# Minibinder design review: an anti-anti-sigma regulatory factor

The target is an anti-anti-sigma regulatory factor from Pseudonocardia.

Target sequence: MSGIAVKASSDRPVTSAFDPDGSTHPRLWFIYVAGRLDAGLAVRVLRLLDAQLELIQAGLADKTHVVIDLAATTTIDAGGVATLRHAPFEAARLGVTVWLSGVTGRTDRLPTRSRSMLDRIRMFPDEEAAVLAYTTGTTTADVAGRRAGRGVAT

Starting binder: PSEEFRRIVDDFREKMRLLGEFAGRVVEQYKDKPGDKDAVHEFVLIMELVPDANPQIKKNFIRQVEELL

Predicted complex (target, then binder):
Amino acid sequence: MSGIAVKASSDRPVTSAFDPDGSTHPRLWFIYVAGRLDAGLAVRVLRLLDAQLELIQAGLADKTHVVIDLAATTTIDAGGVATLRHAPFEAARLGVTVWLSGVTGRTDRLPTRSRSMLDRIRMFPDEEAAVLAYTTGTTTADVAGRRAGRGVAT
Amino acid sequence: PSEEFRRIVDDFREKMRLLGEFAGRVVEQYKDKPGDKDAVHEFVLIMELVPDANPQIKKNFIRQVEELL
């Protein structure tokens, strides 16, 4: 079992992971969520996000994207959505982008007001799709940033 | 040259200081909650974010905390 990313479960409803060798998505961070996403569990997700944002602000971490993966959740309620909607706002203060994955069909029973709270967050069917979007978008942004901000010697 | 080296050393020292302050705040936040399994798991999860100059020390610390669960 060693060497495999720890997945969220009922015993550990929040876990996280980075690219283990940093070669394909070095600044992409995943938060995995399982069970009932209510306000309490969403607060735990935000506390983990805040800890990473503190490290980023201090120059001790360099993540630019976080994906909150909800594929292992059994339910998503209005309190969970109302709390989780703060994540992209908090992360944006440091230029960090928040995405969702695994959310399809899990918010359909919620009122339109609750569902609309997530409308500004980019969503992916799974974590693999988010990794692809990150690598495609980050490669382009890195090249543009280097040309705009500094030269590249080669 | 000696100024460039001095800047590198000063930057390293500042990062080490900031890391210690972060770890200290996390310890203070969770030190009084050893019987709360959710709090202990959260503490471990947050400490796993900390960049580690000595992975073995960090790994042993995390293992010791998990054995309390």

All structures and binding effects described here were computed, and none was measured.

## 1. L49→F

L49, on the binder's second helix, packed against the target's W29, L48, A51 and Q52. With L49→F, the modelled interface was essentially unchanged, so the starting binder remained the current lead. The ring kept target A51 and Q52 and reached F18 but gave up W29 and L48, apparently trading contacts without a net gain.

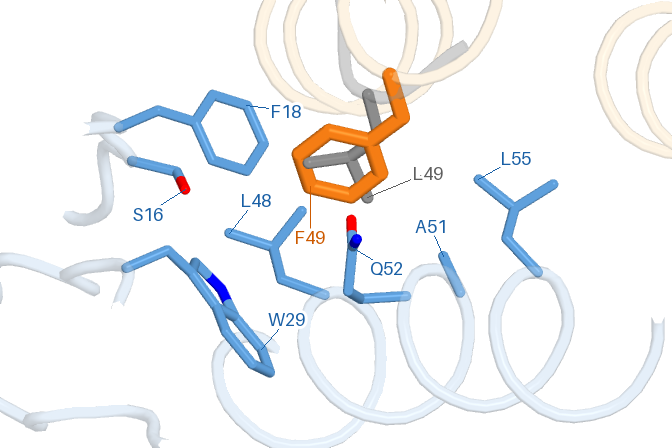
L49→F near target F18, W29, A51 and Q52, with the old side chain gray, the new one orange and target residues blue. The close-ups each come from a single predicted structure, whose polar contacts are dashed; the text counts only contacts that most of the models share.

## 2. I46→M + Q56→I

Both edits were on helix 2, where I46 touched target A51 and Q56 had no stable partner. The modelled interface improved, and this design became the current lead. M46 spread across target R47, L48 and A51, while I56 lay against A61 and D62. Binder H41 also gained a hydrogen bond to the target's D11 backbone, and binder D52 met target F18. Extra nonpolar contact probably helped, though this design did not separate the two edits.

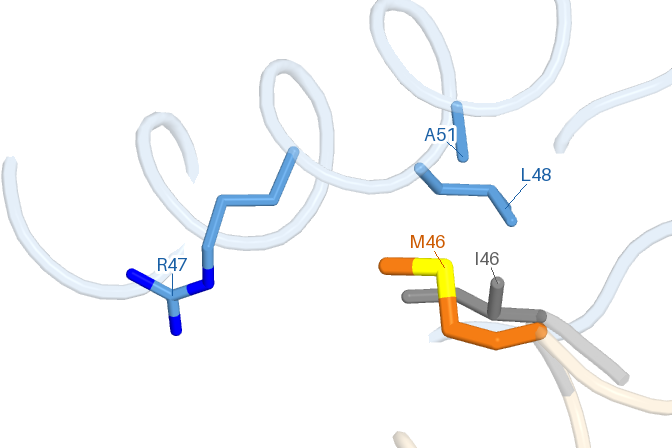
I46→M beside target R47, L48 and A51.

## 3. D52→M

Binder D52, on helix 2, rested against F18 in a target loop. D52→M made the modelled interface deteriorate sharply and was dropped. No reliable binding arrangement emerged, leaving the cause unclear, but simply offering the phenylalanine a more hydrophobic neighbour was not enough.

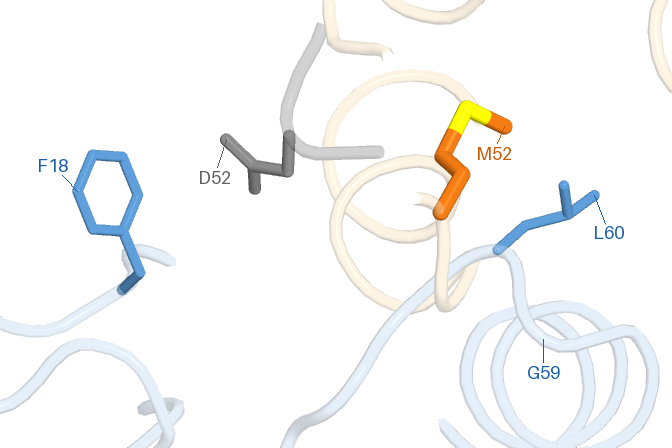
D52→M overlaid on the earlier design's pose, with target F18, G59 and L60.

## 4. D52→H

D52→H put an imidazole ring in place of the same carboxylate beside target F18. This improved the modelled interface and was carried forward. H52 kept the F18 contact, and binder L49 now reached F18 too. A flat, polar ring may suit this aromatic neighbour better than either an acid or a flexible methionine.

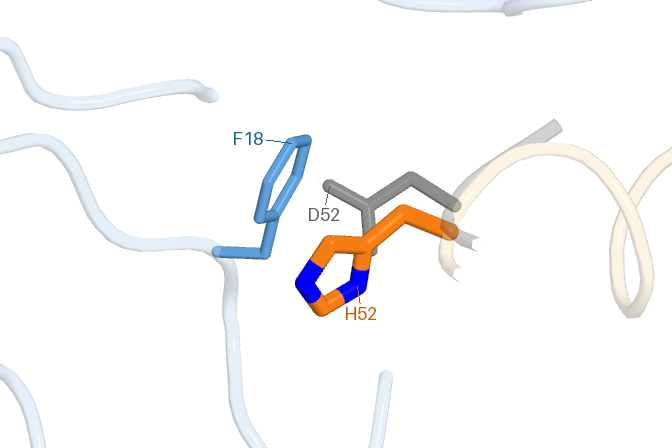
D52→H next to target F18.

## 5. L18→V + F22→H

On helix 1, L18 grazed target A58 and L60, while F22 covered A51, E54 and L55. The modelled interface deteriorated badly with L18→V + F22→H, and neither was kept. V18 met target E54, L55 and L60. H22 touched D50 and A51 and hydrogen-bonded to E54 and the R47 backbone, while binder M46 lost target R47 and L48. The new polar bonds may have been a poor exchange for the original hydrophobic fit, although either edit could have been responsible.

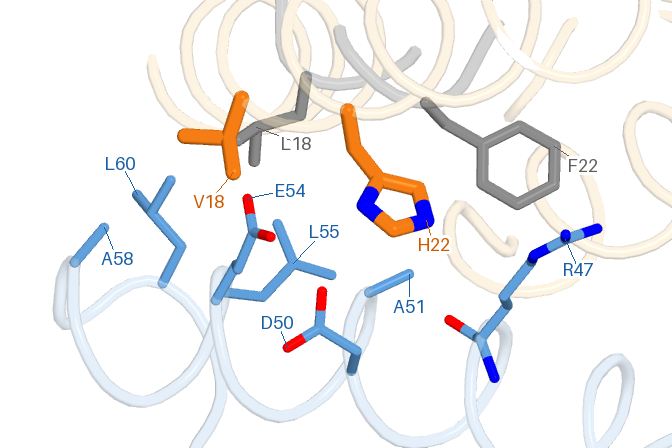
L18→V + F22→H near target R47, D50, A51, E54, L55 and L60, with the old binder overlaid on the new pose.

## 6. K15→W + A53→V

K15 on helix 1 lay against the target's loop residues G59 and L60, and A53 on helix 2 also touched L60. Enlarging both brought a large deterioration in the modelled interface, so the current lead stood. W15 retained only L60, and V53 had no lasting contact. Binder L49, H52 and I56 lost target L55, F18 and A61, respectively. Added bulk around L60 may have nudged helix 2 out of place.

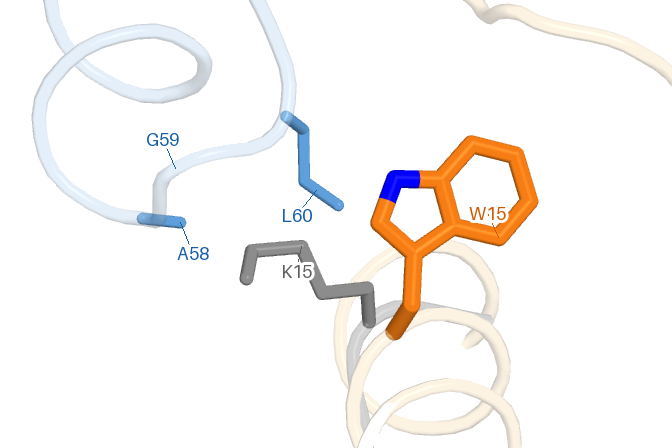
K15→W beside target A58, G59 and L60.

## 7. I56→R

Binder I56 packed on target A61 and D62. After I56→R, the modelled interface deteriorated severely, and the edit was discarded. The complex could not be placed with confidence. Arginine might in principle pair with D62, but the result suggested that a compact nonpolar side chain suited this spot better.

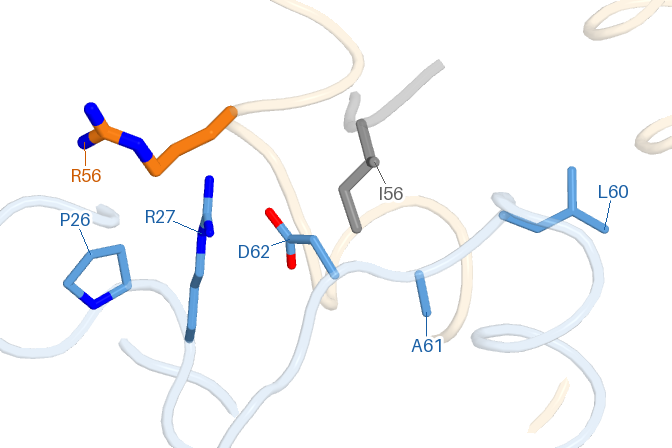
I56→R overlaid on the earlier design's pose, near target R27, L60, A61 and D62.

## 8. H41→Q

H41, early in helix 2, leaned on target R12 and hydrogen-bonded to the D11 backbone. The modelled interface improved with H41→Q, which joined the current lead. Q41 preserved both contacts and added a hydrogen bond to target R44. An amide can donate and accept hydrogen bonds at once, which probably let it link the loop backbone to the helical arginine.

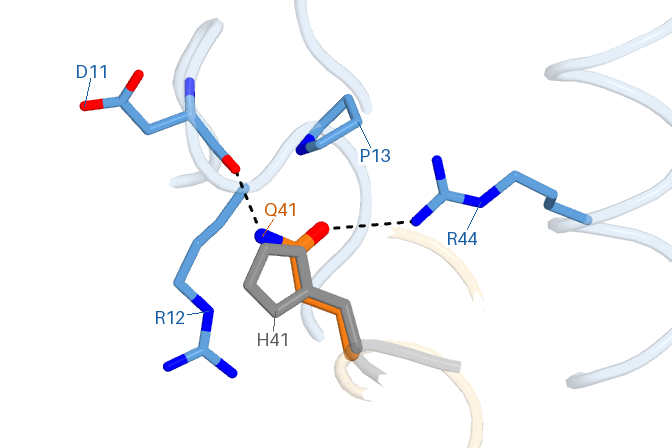
H41→Q among target D11, R12, P13 and R44.

## 9. H52→D

H52→D restored the original acid where the binder's histidine had been touching target F18. The modelled interface deteriorated, and histidine stayed. D52 still met F18, but binder A53 lost target L60 and I56 lost A61. In line with design 4, the nature of the side chain facing F18 seemed to matter more than the mere presence of a contact.

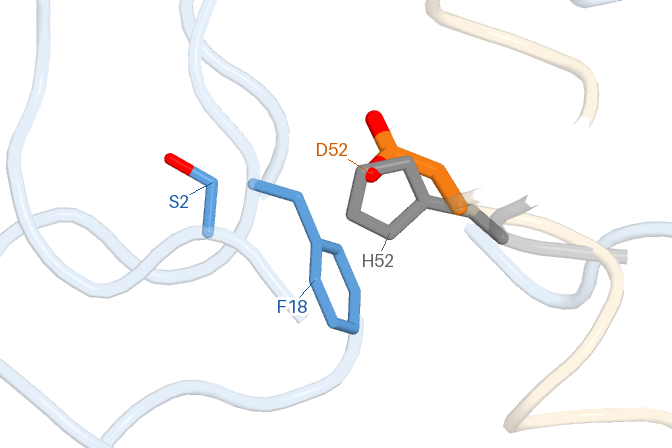
H52→D with target S2 and F18.

## 10. L19→V + D38→W

L19 on helix 1 touched target L60, and D38 on helix 2 lay along target R44 and formed a salt bridge with it. A steep deterioration of the modelled interface followed L19→V + D38→W, and both were dropped. There was no dependable pose to inspect. Removing the charge pair was a plausible cause, but the shorter, β-branched valine could also have disturbed helix 1.

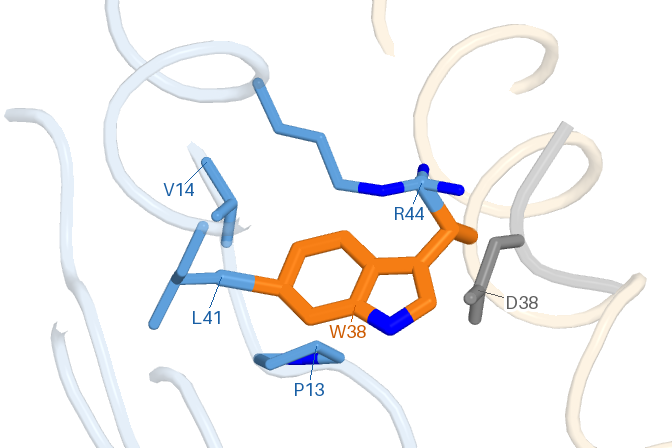
D38→W near target P13, V14, L41 and R44.

## 11. P51→A

P51 sat within the binder's second helix and made no persistent contact with the target. With P51→A the modelled interface improved, giving a new current lead. The alanine had no steady partner either, but binder H52 gained a hydrogen bond to target K63 and L49 regained target L48. Some packing on target R44, L60 and A61 was lost. Proline lacks a backbone NH and strains a helix, so removing it probably let the neighbouring side chains settle more favourably.

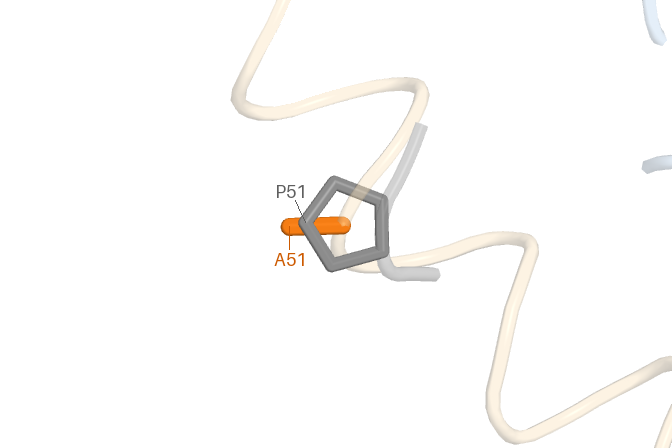
P51→A, with no target residue close enough to draw.

## 12. D38→Y + L49→Q

Binder D38 paired with target R44, while L49 nestled among target W29, L48, A51, Q52 and L55. The modelled interface deteriorated greatly under D38→Y + L49→Q, and the current lead was retained. No trustworthy complex was predicted. The design both removed an acid from an arginine and put an amide into a largely hydrophobic site, and either could have accounted for the loss.

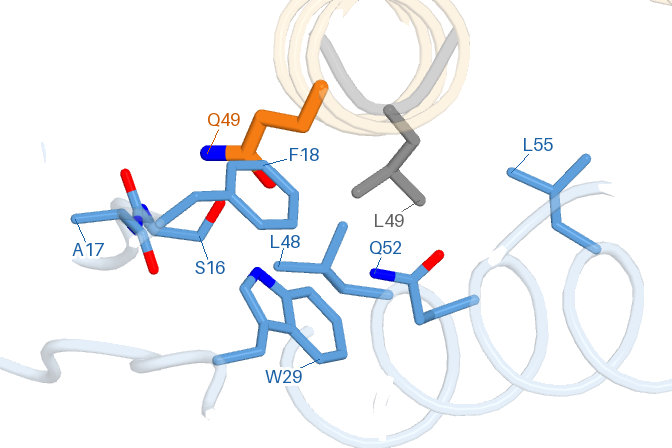
L49→Q overlaid on the earlier design's pose, near target F18, W29, L48, Q52 and L55.

## 13. L19→A + Q41→R

Binder L19 touched target L60, and Q41 contacted target D11, R12 and R44. These edits made the modelled interface deteriorate and were not adopted. A19 still reached L60. R41 kept the D11 backbone bond and the R12 contact, but lost the bond to R44 and brought its positive charge close to that of R12. Repulsion was a likely contributor, though the smaller residue at 19 may have shared the cost.

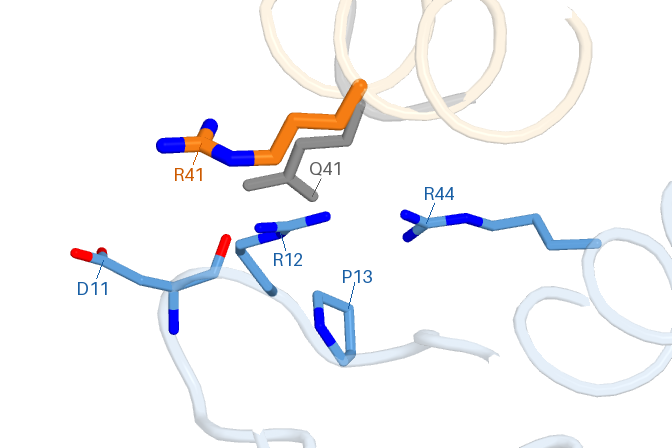
Q41→R among target D11, R12, P13 and R44.

## 14. L49→F

L49→F returned on the current lead, in which the leucine contacted target W29, L48, A51, Q52 and L55. This time the modelled interface deteriorated drastically, and leucine stayed. No credible pose remained. Since the same edit had been neutral in design 1, the intervening changes, including those nearby at binder positions 51 and 52, may have left less room for a rigid ring.

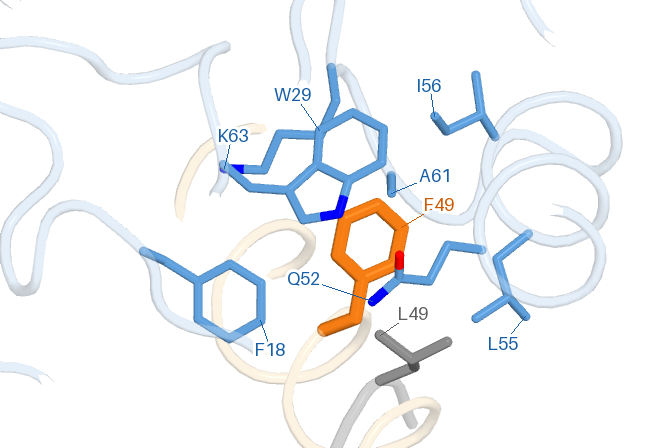
L49→F near target F18, W29, Q52, L55 and K63.

## 15. R25→Q + L49→F

R25 on helix 1 formed a salt bridge with target E54, and binder L49 occupied the site between target W29 and L55. The modelled interface deteriorated heavily with R25→Q + L49→F, which was set aside. Again the binder could not be positioned reliably. L49→F had already done this alone, so the design said little about the value of the R25 salt bridge.

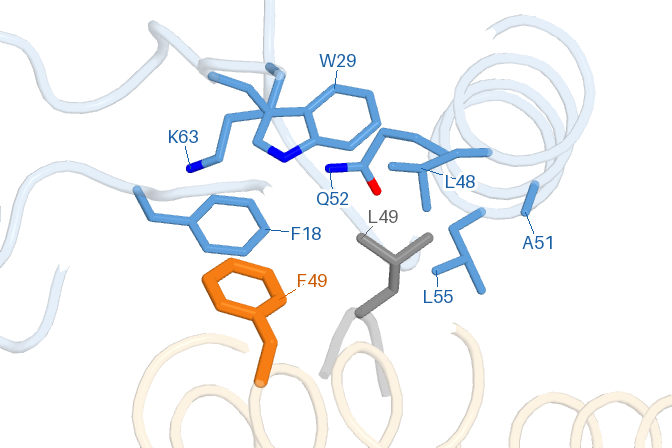
L49→F overlaid on the earlier design's pose, among target F18, W29, L48, A51, Q52 and L55.

## 16. I56→Q

By now, binder I56 only brushed target D62 and K63. Reverting it with I56→Q caused a major deterioration of the modelled interface, so isoleucine was kept. No convincing pose was found, which such light contacts did not explain. Isoleucine may have helped shape this part of the binder, a role that perhaps grew with later edits, since the starting design had tolerated glutamine.

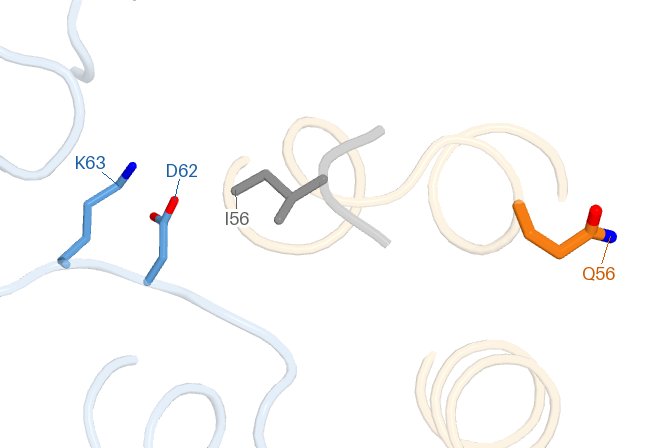
I56→Q overlaid on the earlier design's pose, with target D62 and K63.

## 17. E42→K

E42 on helix 2 made a salt bridge with target R47. Reversing its charge with E42→K made the modelled interface deteriorate markedly, and the edit was rejected. K42 sat close to the like-charged R47, binder D38 lost its pairing with target R44, and M46 lost contact with R47. Repulsion at one position appeared to loosen the binder's hold on both arginines.

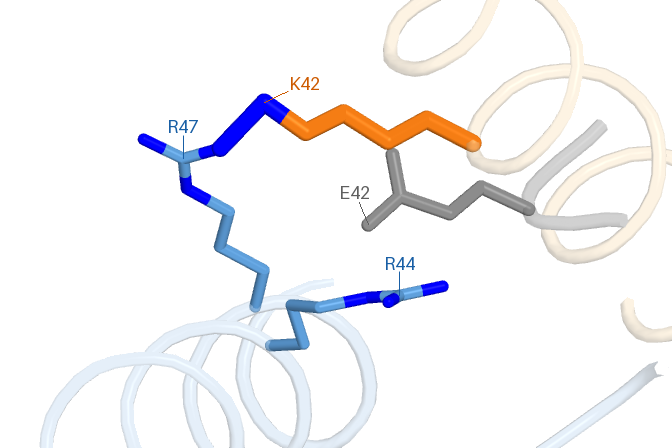
E42→K facing target R44 and R47.

## 18. M46→I + E48→Q

On helix 2, M46 spanned target R47, L48 and A51, while E48 skimmed target R12, S16 and F18. The modelled interface improved, and this design took over as the current lead. I46 touched only target A51, Q48 lightly met F18, and binder L49 lost target L55. The reduced contacts did not explain the gain, and neither edit was tested alone. Methionine at 46 was evidently dispensable in this setting.

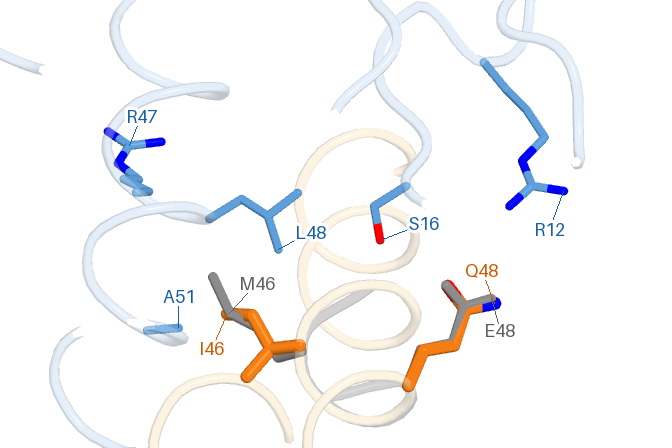
M46→I + E48→Q near target R12, S16, R47, L48 and A51.

## 19. D38→M

Binder D38 still lay against target R44 and held its salt bridge. With D38→M alone, the modelled interface deteriorated profoundly, and aspartate was retained. The binder adopted a different pose, with M38 against target R44, V45 and L48. Together with designs 10 and 12, this suggested that the small acid helped fix the binder's position in a way that larger uncharged side chains could not.

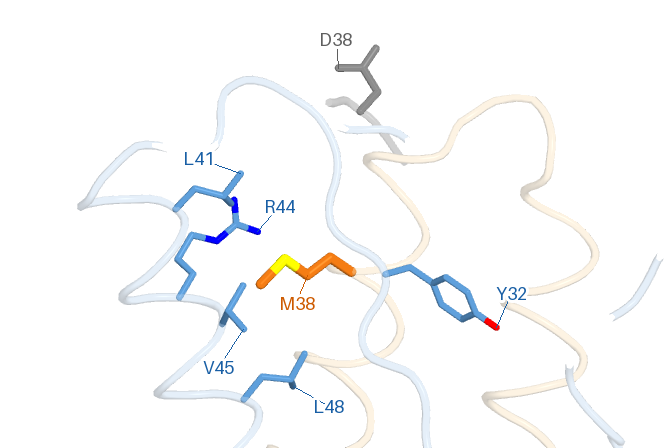
D38→M near target R44, V45 and L48, with the old binder overlaid on the new pose.

## What this target wants from a binder

Design 18 was the best overall, with a confidently modelled interface that had improved greatly over the start. It carried H41→Q + E48→Q + P51→A + D52→H + Q56→I, and position 46 had returned to isoleucine.

Final binder: PSEEFRRIVDDFREKMRLLGEFAGRVVEQYKDKPGDKDAVQEFVLIMQLVAHANPIIKKNFIRQVEELL

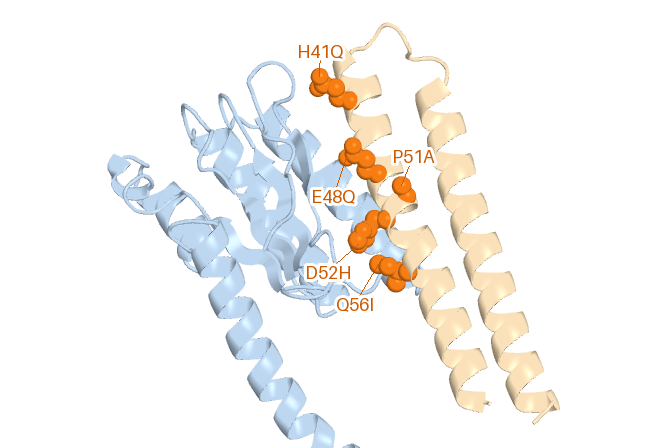
The final complex, with the target pale blue, the binder pale orange and side chains that differ from the start as orange spheres.

The predictions favoured acids at binder positions 38 and 42, facing target R44 and R47, and a neutral amide at 41 linking R44 to the D11 backbone. In the hydrophobic centre they favoured leucine at 49, against target F18, W29, L48, A51 and Q52, flanked by binder L45 and I46. Histidine at 52 met target F18 and K63, and fared better with alanine than with proline before it. Isoleucine at 56 mattered despite its sparse contacts.

On helix 1, the best model kept F22 over target A51, E54 and L55, R25 paired with E54, and K15, L18 and L19 around target L60. Those positions were only edited in combination, so their individual importance remained uncertain.

The predictions argued against positive charge facing the target's arginines, large uncharged residues at binder position 38, methionine or aspartate at 52, and arginine or glutamine at 56 in the evolved binder. They also cautioned against added bulk around target L60 and against phenylalanine at binder position 49, which was tolerated only in the starting design.